The target is a bacterial DUF3047 domain-containing protein, and the sequence here may represent just one domain of it.

Target sequence: MIISGVLVFSLALAQETGIFLREDFNSLENWEPMNFPKIKRHTLYTIVQEGESSYLKAESNASASGIVFKREFNVFDYPKIRWRWKISNVFEKGDVKVKAGDDYPARIYILFTYDPRTASFGQKIKYGLFRKLYGEYPPHSTLNYIWANRKHEETVFVSTYADESMIIPLESGAENAGMWVEEDVKIVDDYQKVFGVDPPSTASLAIMNDSDNTGESAVSYIDYIEIYR

Starting binder: SNSDSMTPDEKFAIIDSYYAKKLAQVTDEEERDELFWRLAYAYIVFGDGYPFDEDEDEEEYIRRLRELLLSKGFTEDQVDRIIEIVRSQ

The predicted pose of the binder on its target:
Amino acid sequence: MIISGVLVFSLALAQETGIFLREDFNSLENWEPMNFPKIKRHTLYTIVQEGESSYLKAESNASASGIVFKREFNVFDYPKIRWRWKISNVFEKGDVKVKAGDDYPARIYILFTYDPRTASFGQKIKYGLFRKLYGEYPPHSTLNYIWANRKHEETVFVSTYADESMIIPLESGAENAGMWVEEDVKIVDDYQKVFGVDPPSTASLAIMNDSDNTGESAVSYIDYIEIYR
Amino acid sequence: SNSDSMTPDEKFAIIDSYYAKKLAQVTDEEERDELFWRLAYAYIVFGDGYPFDEDEDEEEYIRRLRELLLSKGFTEDQVDRIIEIVRSQ
Repeated sequence: MIISGVLVFSLALAQETGIFLREDFNSLENWEPMNFPKIKRHTLYTIVQEGESSYLKAESNASASGIVFKREFNVFDYPKIRWRWKISNVFEKGDVKVKAGDDYPARIYILFTYDPRTASFGQKIKYGLFRKLYGEYPPHSTLNYIWANRKHEETVFVSTYADESMIIPLESGAENAGMWVEEDVKIVDDYQKVFGVDPPSTASLAIMNDSDNTGESAVSYIDYIEIYR
Repeated sequence: SNSDSMTPDEKFAIIDSYYAKKLAQVTDEEERDELFWRLAYAYIVFGDGYPFDEDEDEEEYIRRLRELLLSKGFTEDQVDRIIEIVRSQ
């Protein structure tokens, strides 16, 4: 077995610095499309350069798709994530409480990986049947950090699509639209708070701007994302 | 709506009506095999009739699952194929 010198160096650097990922969005080479089978219109993800700065631009127009980072990470080794984002607008028909309003101008997904080796028998049947039908396992569970379209009293929501998908608004409404806002969250702590149990150890990072349910449009931007210890 | 959830029996009746008709109409072996897996998924996941009770040991869970699937018209071979999914993981 031959291990690439680049891979070994990257693992050693992450061990020393405590940084699994610092994405400054100079390119999308480490990201791939995350599409949904029945959604034909996809959100446009591009890199914008302004002088020496660059950032991700996500443009939705009655569309839904995301991008996913190519490498999984251990959430107990790197339990924190921070980023800086900006939106152009919220969706008038958007509302986290209803399926028809399940659109957000900006969303950070943490997709926890199903591991059959630790699954109960019933889970192995359920997830194995899904894999038989669709060719891959679904996520075990997800955390969704959103820029919500409107403010609600609740601080956490169950997705209208799945009990294993929990939604945490970090920003709400249009008050700070057009302004850069920084977020810094503890993935494991948030998971434990909303699910009441420890997460699976492995997760993927994804980004989404979706407007297919409302039929609206928005532009969102991400300056950087950092996953760290 | 305050009452938009269905009971397991109501879900099973919908599953029975739809998939029984489809299986009777399809003759292509690959298409029938796909419908079989869709039917199995529907009973286990959509029906909410299969408890994911982690206190139940594997042998008792398999016995209850087999009895339920047989009662819904699955053959012994079909049930064995579903259970084998666990062993292939």

The site is a helical stretch from Phe121 to Tyr134, where hydrophobic residues mix with lysines, plus nearby loop residues including Tyr114, Pro116 and Tyr137. The binder is a helical miniprotein of 89 residues, so any higher number belongs to the target. Every mutation is in the binder, and each mutant is built on the running best. All structures and binding effects are model predictions, and experiments might show otherwise.

## Mutant 1

Modeling suggests that, with methionine in place of Ile62 and leucine in place of Ile85, the binder loses affinity. Met62 still rests on Phe121, but Leu85 keeps Leu129 while letting go of Gly128. Nearby, Gln89 loses its hydrogen bond to Tyr114, so the altered shapes may unsettle the binder's tail.

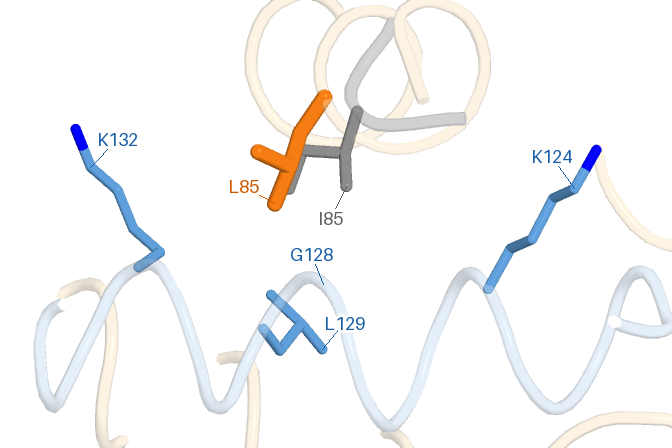
Leucine in place of Ile85 near Gly128 and Leu129, with the old side chain gray, the new one orange and target residues blue. In every panel, a dashed line is a polar contact in that particular model; the text goes by what most predictions agree on, which may be fewer bonds.

## Mutant 2

With tyrosine in place of Val45, methionine in place of Glu58 and asparagine in place of Gln89, predicted affinity falls far below the running best. No reliable pose emerges. Tyrosine may crowd Lys126, where valine sat, and asparagine may be too short for glutamine's hydrogen bonds to Tyr114 and the Lys124 backbone.

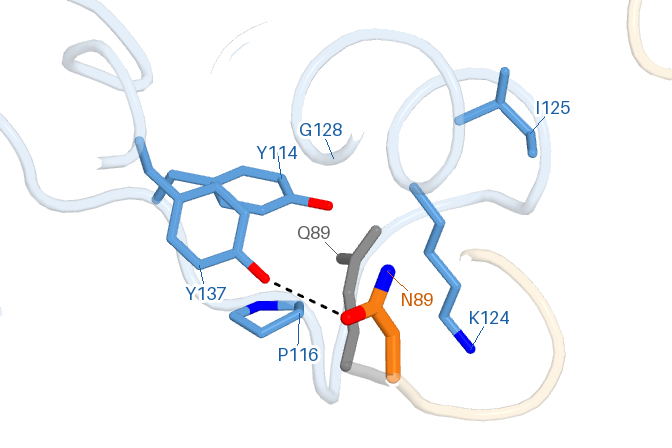
Asparagine in place of Gln89, with Tyr114, Pro116, Lys124 and Tyr137.

## Mutant 3

With leucine in place of Val45, glutamine in place of Glu58 and proline in place of Tyr61, the modeled grip neither tightens nor loosens appreciably. Leu45 keeps the Lys126 contact. Gln58 only grazes Phe121 and Pro61 gives up Gly122, but the binder's Leu65 now meets Phe121, perhaps compensating.

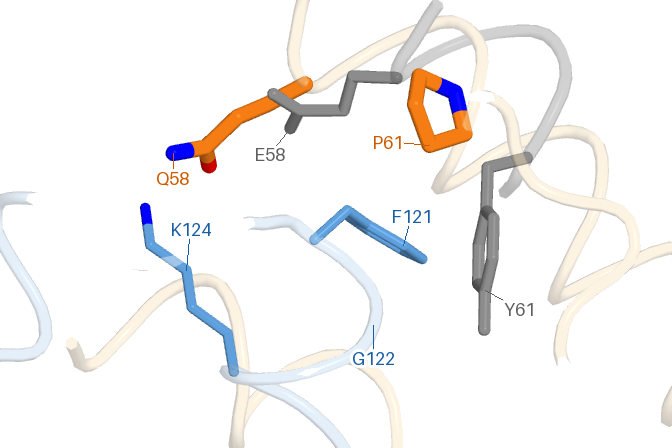
Proline in place of Tyr61 and glutamine in place of Glu58, with Phe121, Gly122 and Lys124.

## Mutant 4

This mutant has tyrosine in place of Trp37, asparagine in place of Phe52 and tyrosine in place of Gln89; predicted binding is diminished. Tyr37 keeps tryptophan's partners, Leu129, Lys132 and Leu133. Asn52, however, drops away from Gly122 and Lys126, and Tyr89 makes none of glutamine's hydrogen bonds, a plausible source of the loss.

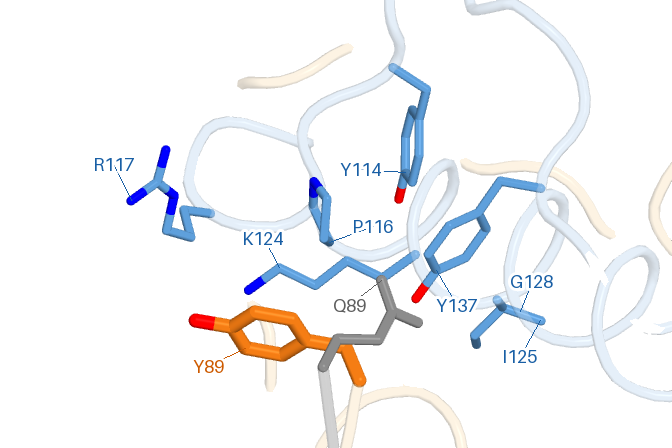
Tyrosine in place of Gln89, with Tyr114, Pro116, Lys124 and Tyr137.

## Mutant 5

Aspartate in place of Arg38 and phenylalanine in place of Val45 seem, in the model, to diminish affinity sharply. The binder finds no convincing placement. Aspartate lacks the long chain that arginine laid against Leu133, and an aromatic ring may again be too bulky beside Lys126.

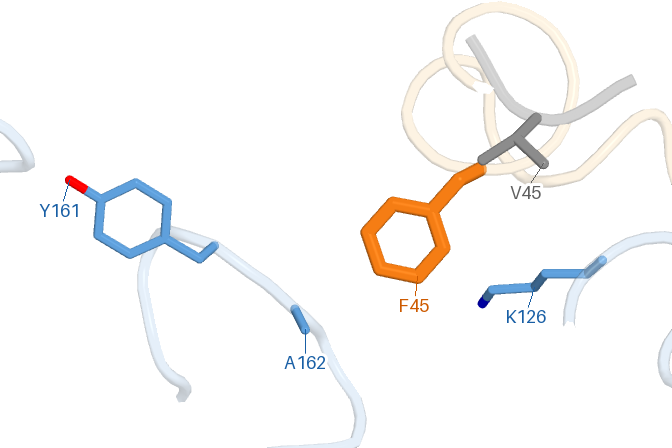
Phenylalanine in place of Val45, with Lys126, Tyr161 and Ala162.

## Mutant 6

Modeling suggests that, with arginine in place of Phe52 and lysine in place of Glu58, the binder roughly retains its affinity. Arg52 makes no lasting contact, while Lys58 still lies against Phe121. The pose shifts, and the binder's Tyr50 and Tyr41 pick up Gly122 and Lys126 respectively, possibly covering for the missing ring.

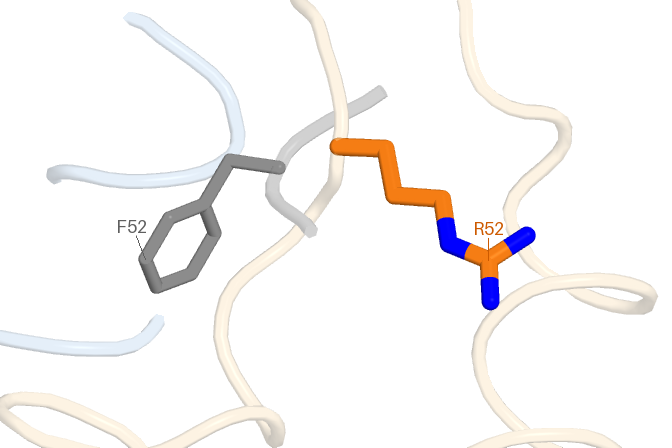
Arginine in place of Phe52, with the old binder laid onto the new pose and no target residue close enough to draw.

## Mutant 7

With leucine in place of Ala40 and glutamine in place of Ile82, computed affinity drops steeply. Alanine only brushed Leu129, whereas Leu40 presses on Ile125; polar Gln82 loses isoleucine's faint touch there. The binder shifts, parting Tyr41 from Phe130 and Ile44 from Leu129, which suggests little spare room around position 40.

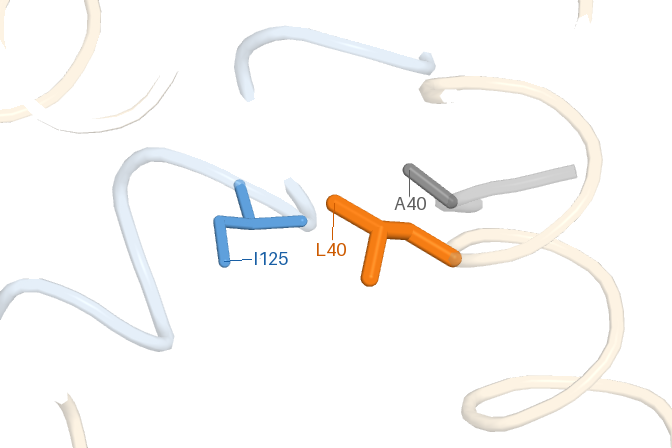
Leucine in place of Ala40 beside Ile125, with the old binder laid onto the new pose.

## Mutant 8

With threonine in place of Ala40, arginine in place of Tyr41 and methionine in place of Phe52, the predicted grip loosens greatly. No trustworthy complex forms. Tyr41 had covered Leu129, Phe130 and Leu133, a greasy patch that probably suits a charged arginine poorly, though the other mutations may contribute.

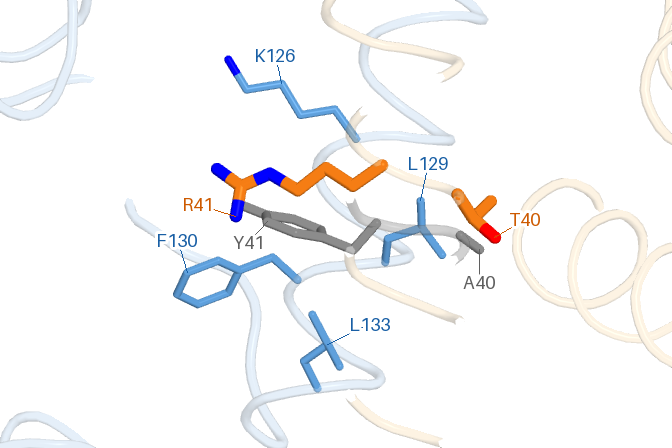
Arginine in place of Tyr41 and threonine in place of Ala40, with Leu129, Phe130 and Leu133.

## Mutant 9

This mutant has glutamate in place of Arg38, arginine in place of Glu58 and methionine in place of Leu65; modeled binding is greatly diminished. Glu38 still touches Leu133, Arg58 still touches Phe121, and Met65 sits more fully on Ile125 than leucine did. These contacts do not explain the loss.

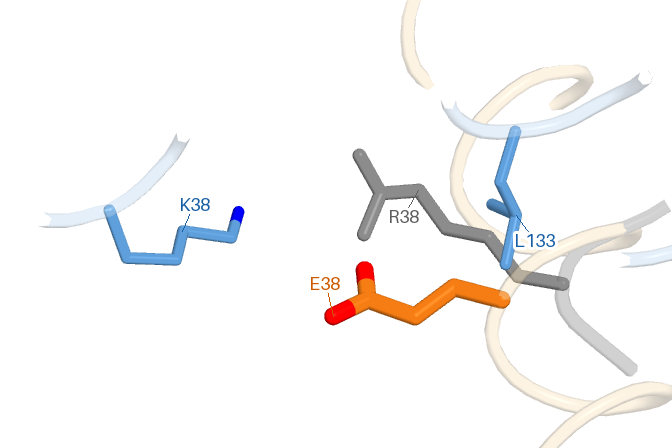
Glutamate in place of the binder's Arg38, with the target's Lys38 and Leu133.

## Mutant 10

Aspartate in place of Trp37, isoleucine in place of Tyr41 and valine in place of Ile62 seem to diminish predicted affinity. Asp37 abandons tryptophan's patch, Ile41 trades Phe130 for Lys132, and Val62 no longer reaches Phe121. The binder settles into a different pose, whose new contacts apparently cannot make up for the smaller side chains.

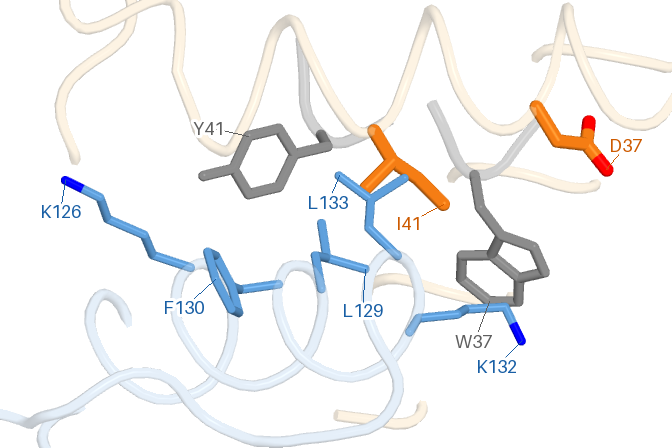
Isoleucine in place of Tyr41 and aspartate in place of Trp37, with Leu129, Phe130, Lys132 and Leu133.

## Mutant 11

Modeling suggests that, with aspartate in place of Trp37, methionine in place of Glu58 and valine in place of Leu65, the binder loses much of its affinity. Its position on the target is uncertain. A small, charged aspartate is probably a poor substitute for tryptophan's broad cover over Leu129 and Leu133.

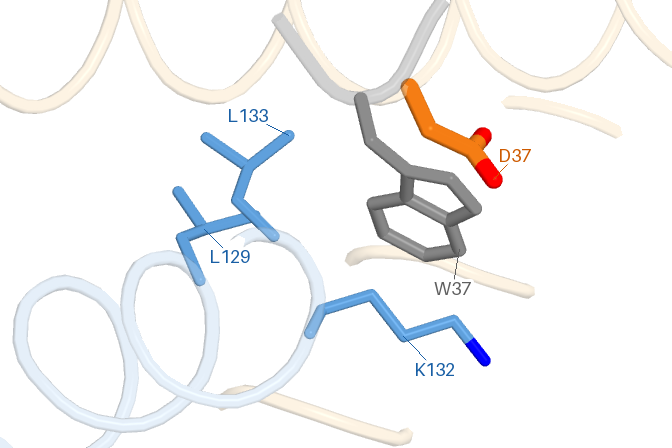
Aspartate in place of Trp37 near Leu129, Lys132 and Leu133, with the mutant laid onto the earlier design's pose.

## Mutant 12

With methionine in place of Arg38 and arginine in place of Ala40, predicted affinity sinks well below the running best. There is no dependable pose to inspect. Methionine could plausibly keep arginine's contact with Leu133, so the likelier difficulty is a long, charged side chain where alanine sat beside Leu129.

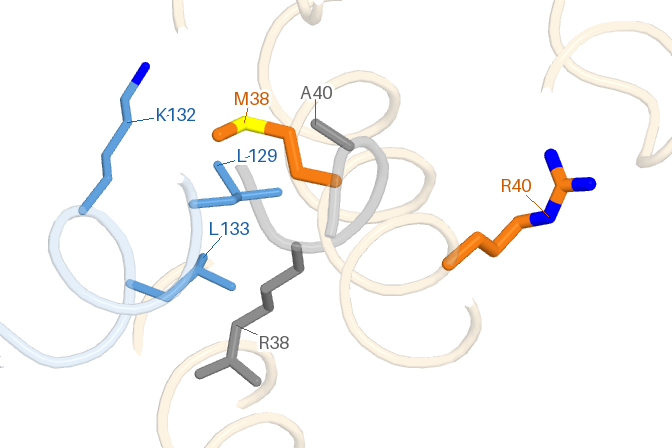
Methionine in place of Arg38 and arginine in place of Ala40, with Leu129, Lys132 and Leu133.

## Mutant 13

With leucine in place of Ile44 and aspartate in place of Glu54, the modeled grip tightens. Leu44 keeps isoleucine's partners, Ile125 and Leu129, while position 54 stays off the target. The binder's Tyr61 and Leu65 now settle on Ile125, and Gln89 adds a hydrogen bond to Tyr137, though Ile62 leaves Phe121. Leucine's different branching may permit a better fit, but neither mutation is tested alone. Both carry forward in the new running best.

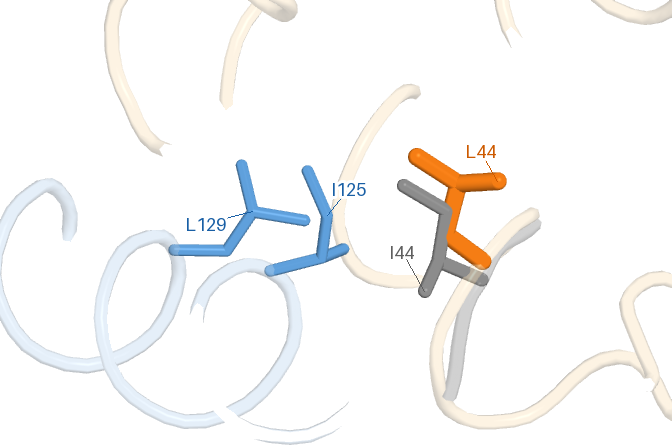
Leucine in place of Ile44, with Ile125 and Leu129.

## Mutant 14

This mutant has aspartate in place of Val45, aspartate in place of Glu58 and threonine in place of Leu65; predicted binding is sharply diminished. Asp45 forms a salt bridge with Lys126, but Asp58 barely reaches Phe121 and Thr65 only skims Ile125. The new ion pair appears not to repay the lost nonpolar packing.

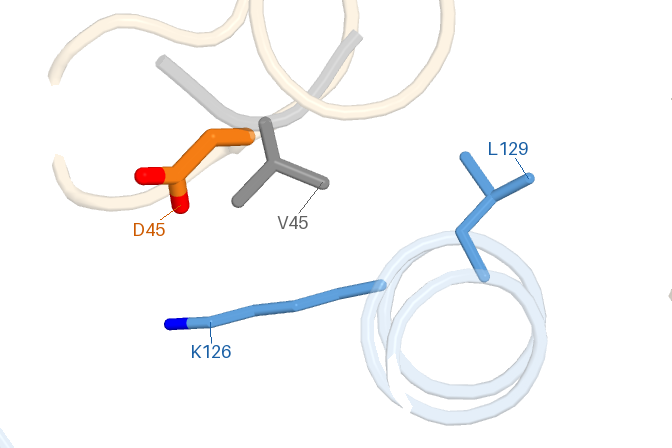
Aspartate in place of Val45, with Lys126 and Leu129.

## Mutant 15

Phenylalanine in place of Tyr61 and arginine in place of Ile85 seem to diminish computed affinity severely. The model cannot place the binder with confidence. Phenylalanine lacks the hydroxyl that can hydrogen-bond to the Phe121 backbone, but proline was tolerated there earlier. Arginine is therefore the stronger suspect, bringing bulk and positive charge against Gly128, Leu129 and Lys132.

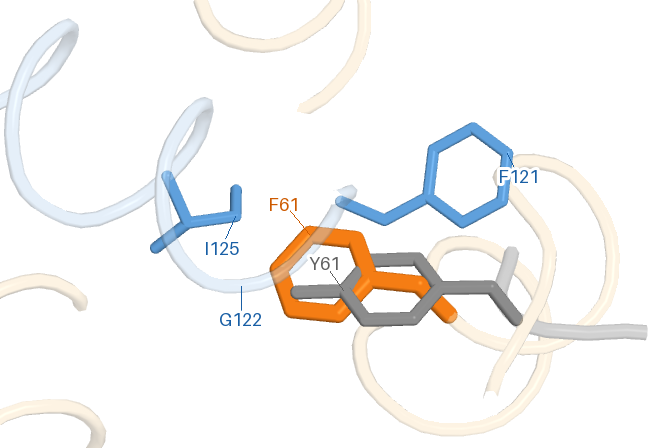
Phenylalanine in place of Tyr61 near Phe121, Gly122 and Ile125, with the mutant laid onto the earlier design's pose.

## Mutant 16

Modeling suggests that, with phenylalanine in place of Ser3, asparagine in place of Tyr61 and valine in place of Ile85, the binder gains affinity. Position 3 stays off the target, and Val85 holds Gly128 and Leu129 while releasing Lys132. Asn61 still touches Phe121 but gives up Ile125 and the backbone hydrogen bond. Its smaller size may make room for the binder's Phe52, which now meets Phe121 and Ile125, and Glu58 gains a salt bridge with Lys124. Credit cannot be divided, and all three mutations carry forward.

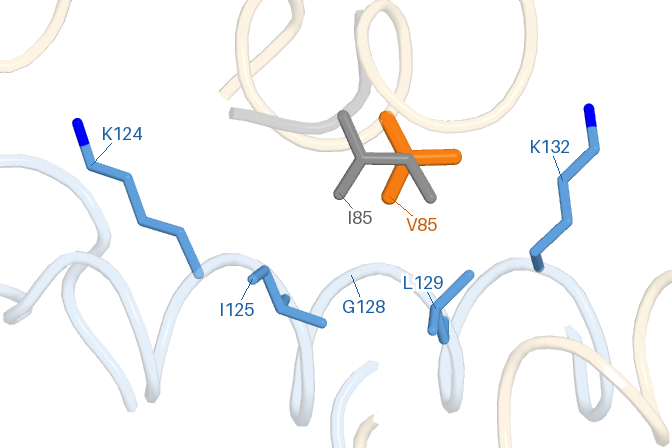
Valine in place of Ile85, with Gly128, Leu129 and Lys132.

## What this target wants

The best design overall is mutant 16, which differs from the start by Phe3, Leu44, Asp54, Asn61 and Val85 and has a confidently predicted interface.

Final binder: SNFDSMTPDEKFAIIDSYYAKKLAQVTDEEERDELFWRLAYAYLVFGDGYPFDDDEDEEENIRRLRELLLSKGFTEDQVDRIIEVVRSQ

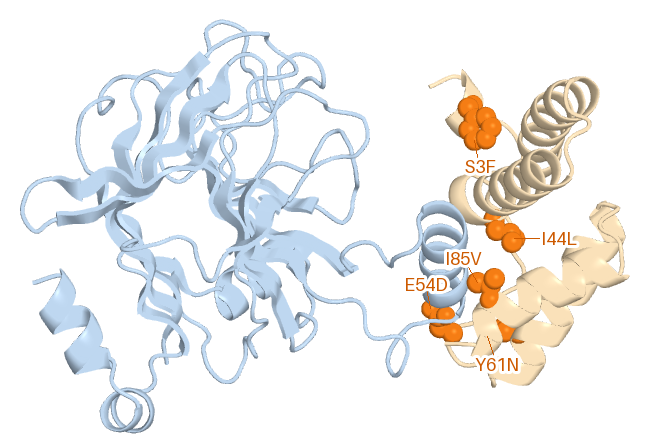
The whole final complex, target pale blue and binder pale orange, with side chains that differ from the start as orange spheres.

Because mutations always come in groups, these lessons are inferences. The predictions favor a largely nonpolar face along the target's helix. The binder's aromatic Trp37 and Tyr41 cover the patch around Leu129 and Leu133, Leu44 bridges Ile125 and Leu129, and a modest aliphatic residue at 45 meets Lys126. Phe52, Ile62, Leu65 and Val86 gather around Phe121, where position 61 need not be aromatic.

They also favor a small alanine at 40 and a compact, beta-branched residue at 85 against Gly128. Polar contacts fit at the edges, with Glu58 pairing with Lys124 and Gln89 hydrogen-bonding to Tyr114 and the Lys124 backbone.

The models argue against enlarging Ala40, putting an aromatic ring at 45, or introducing charge at 37, 41, 45 or 85. Every mutant that replaces Arg38, Leu65 or Gln89 also loses predicted affinity, so these residues are best kept.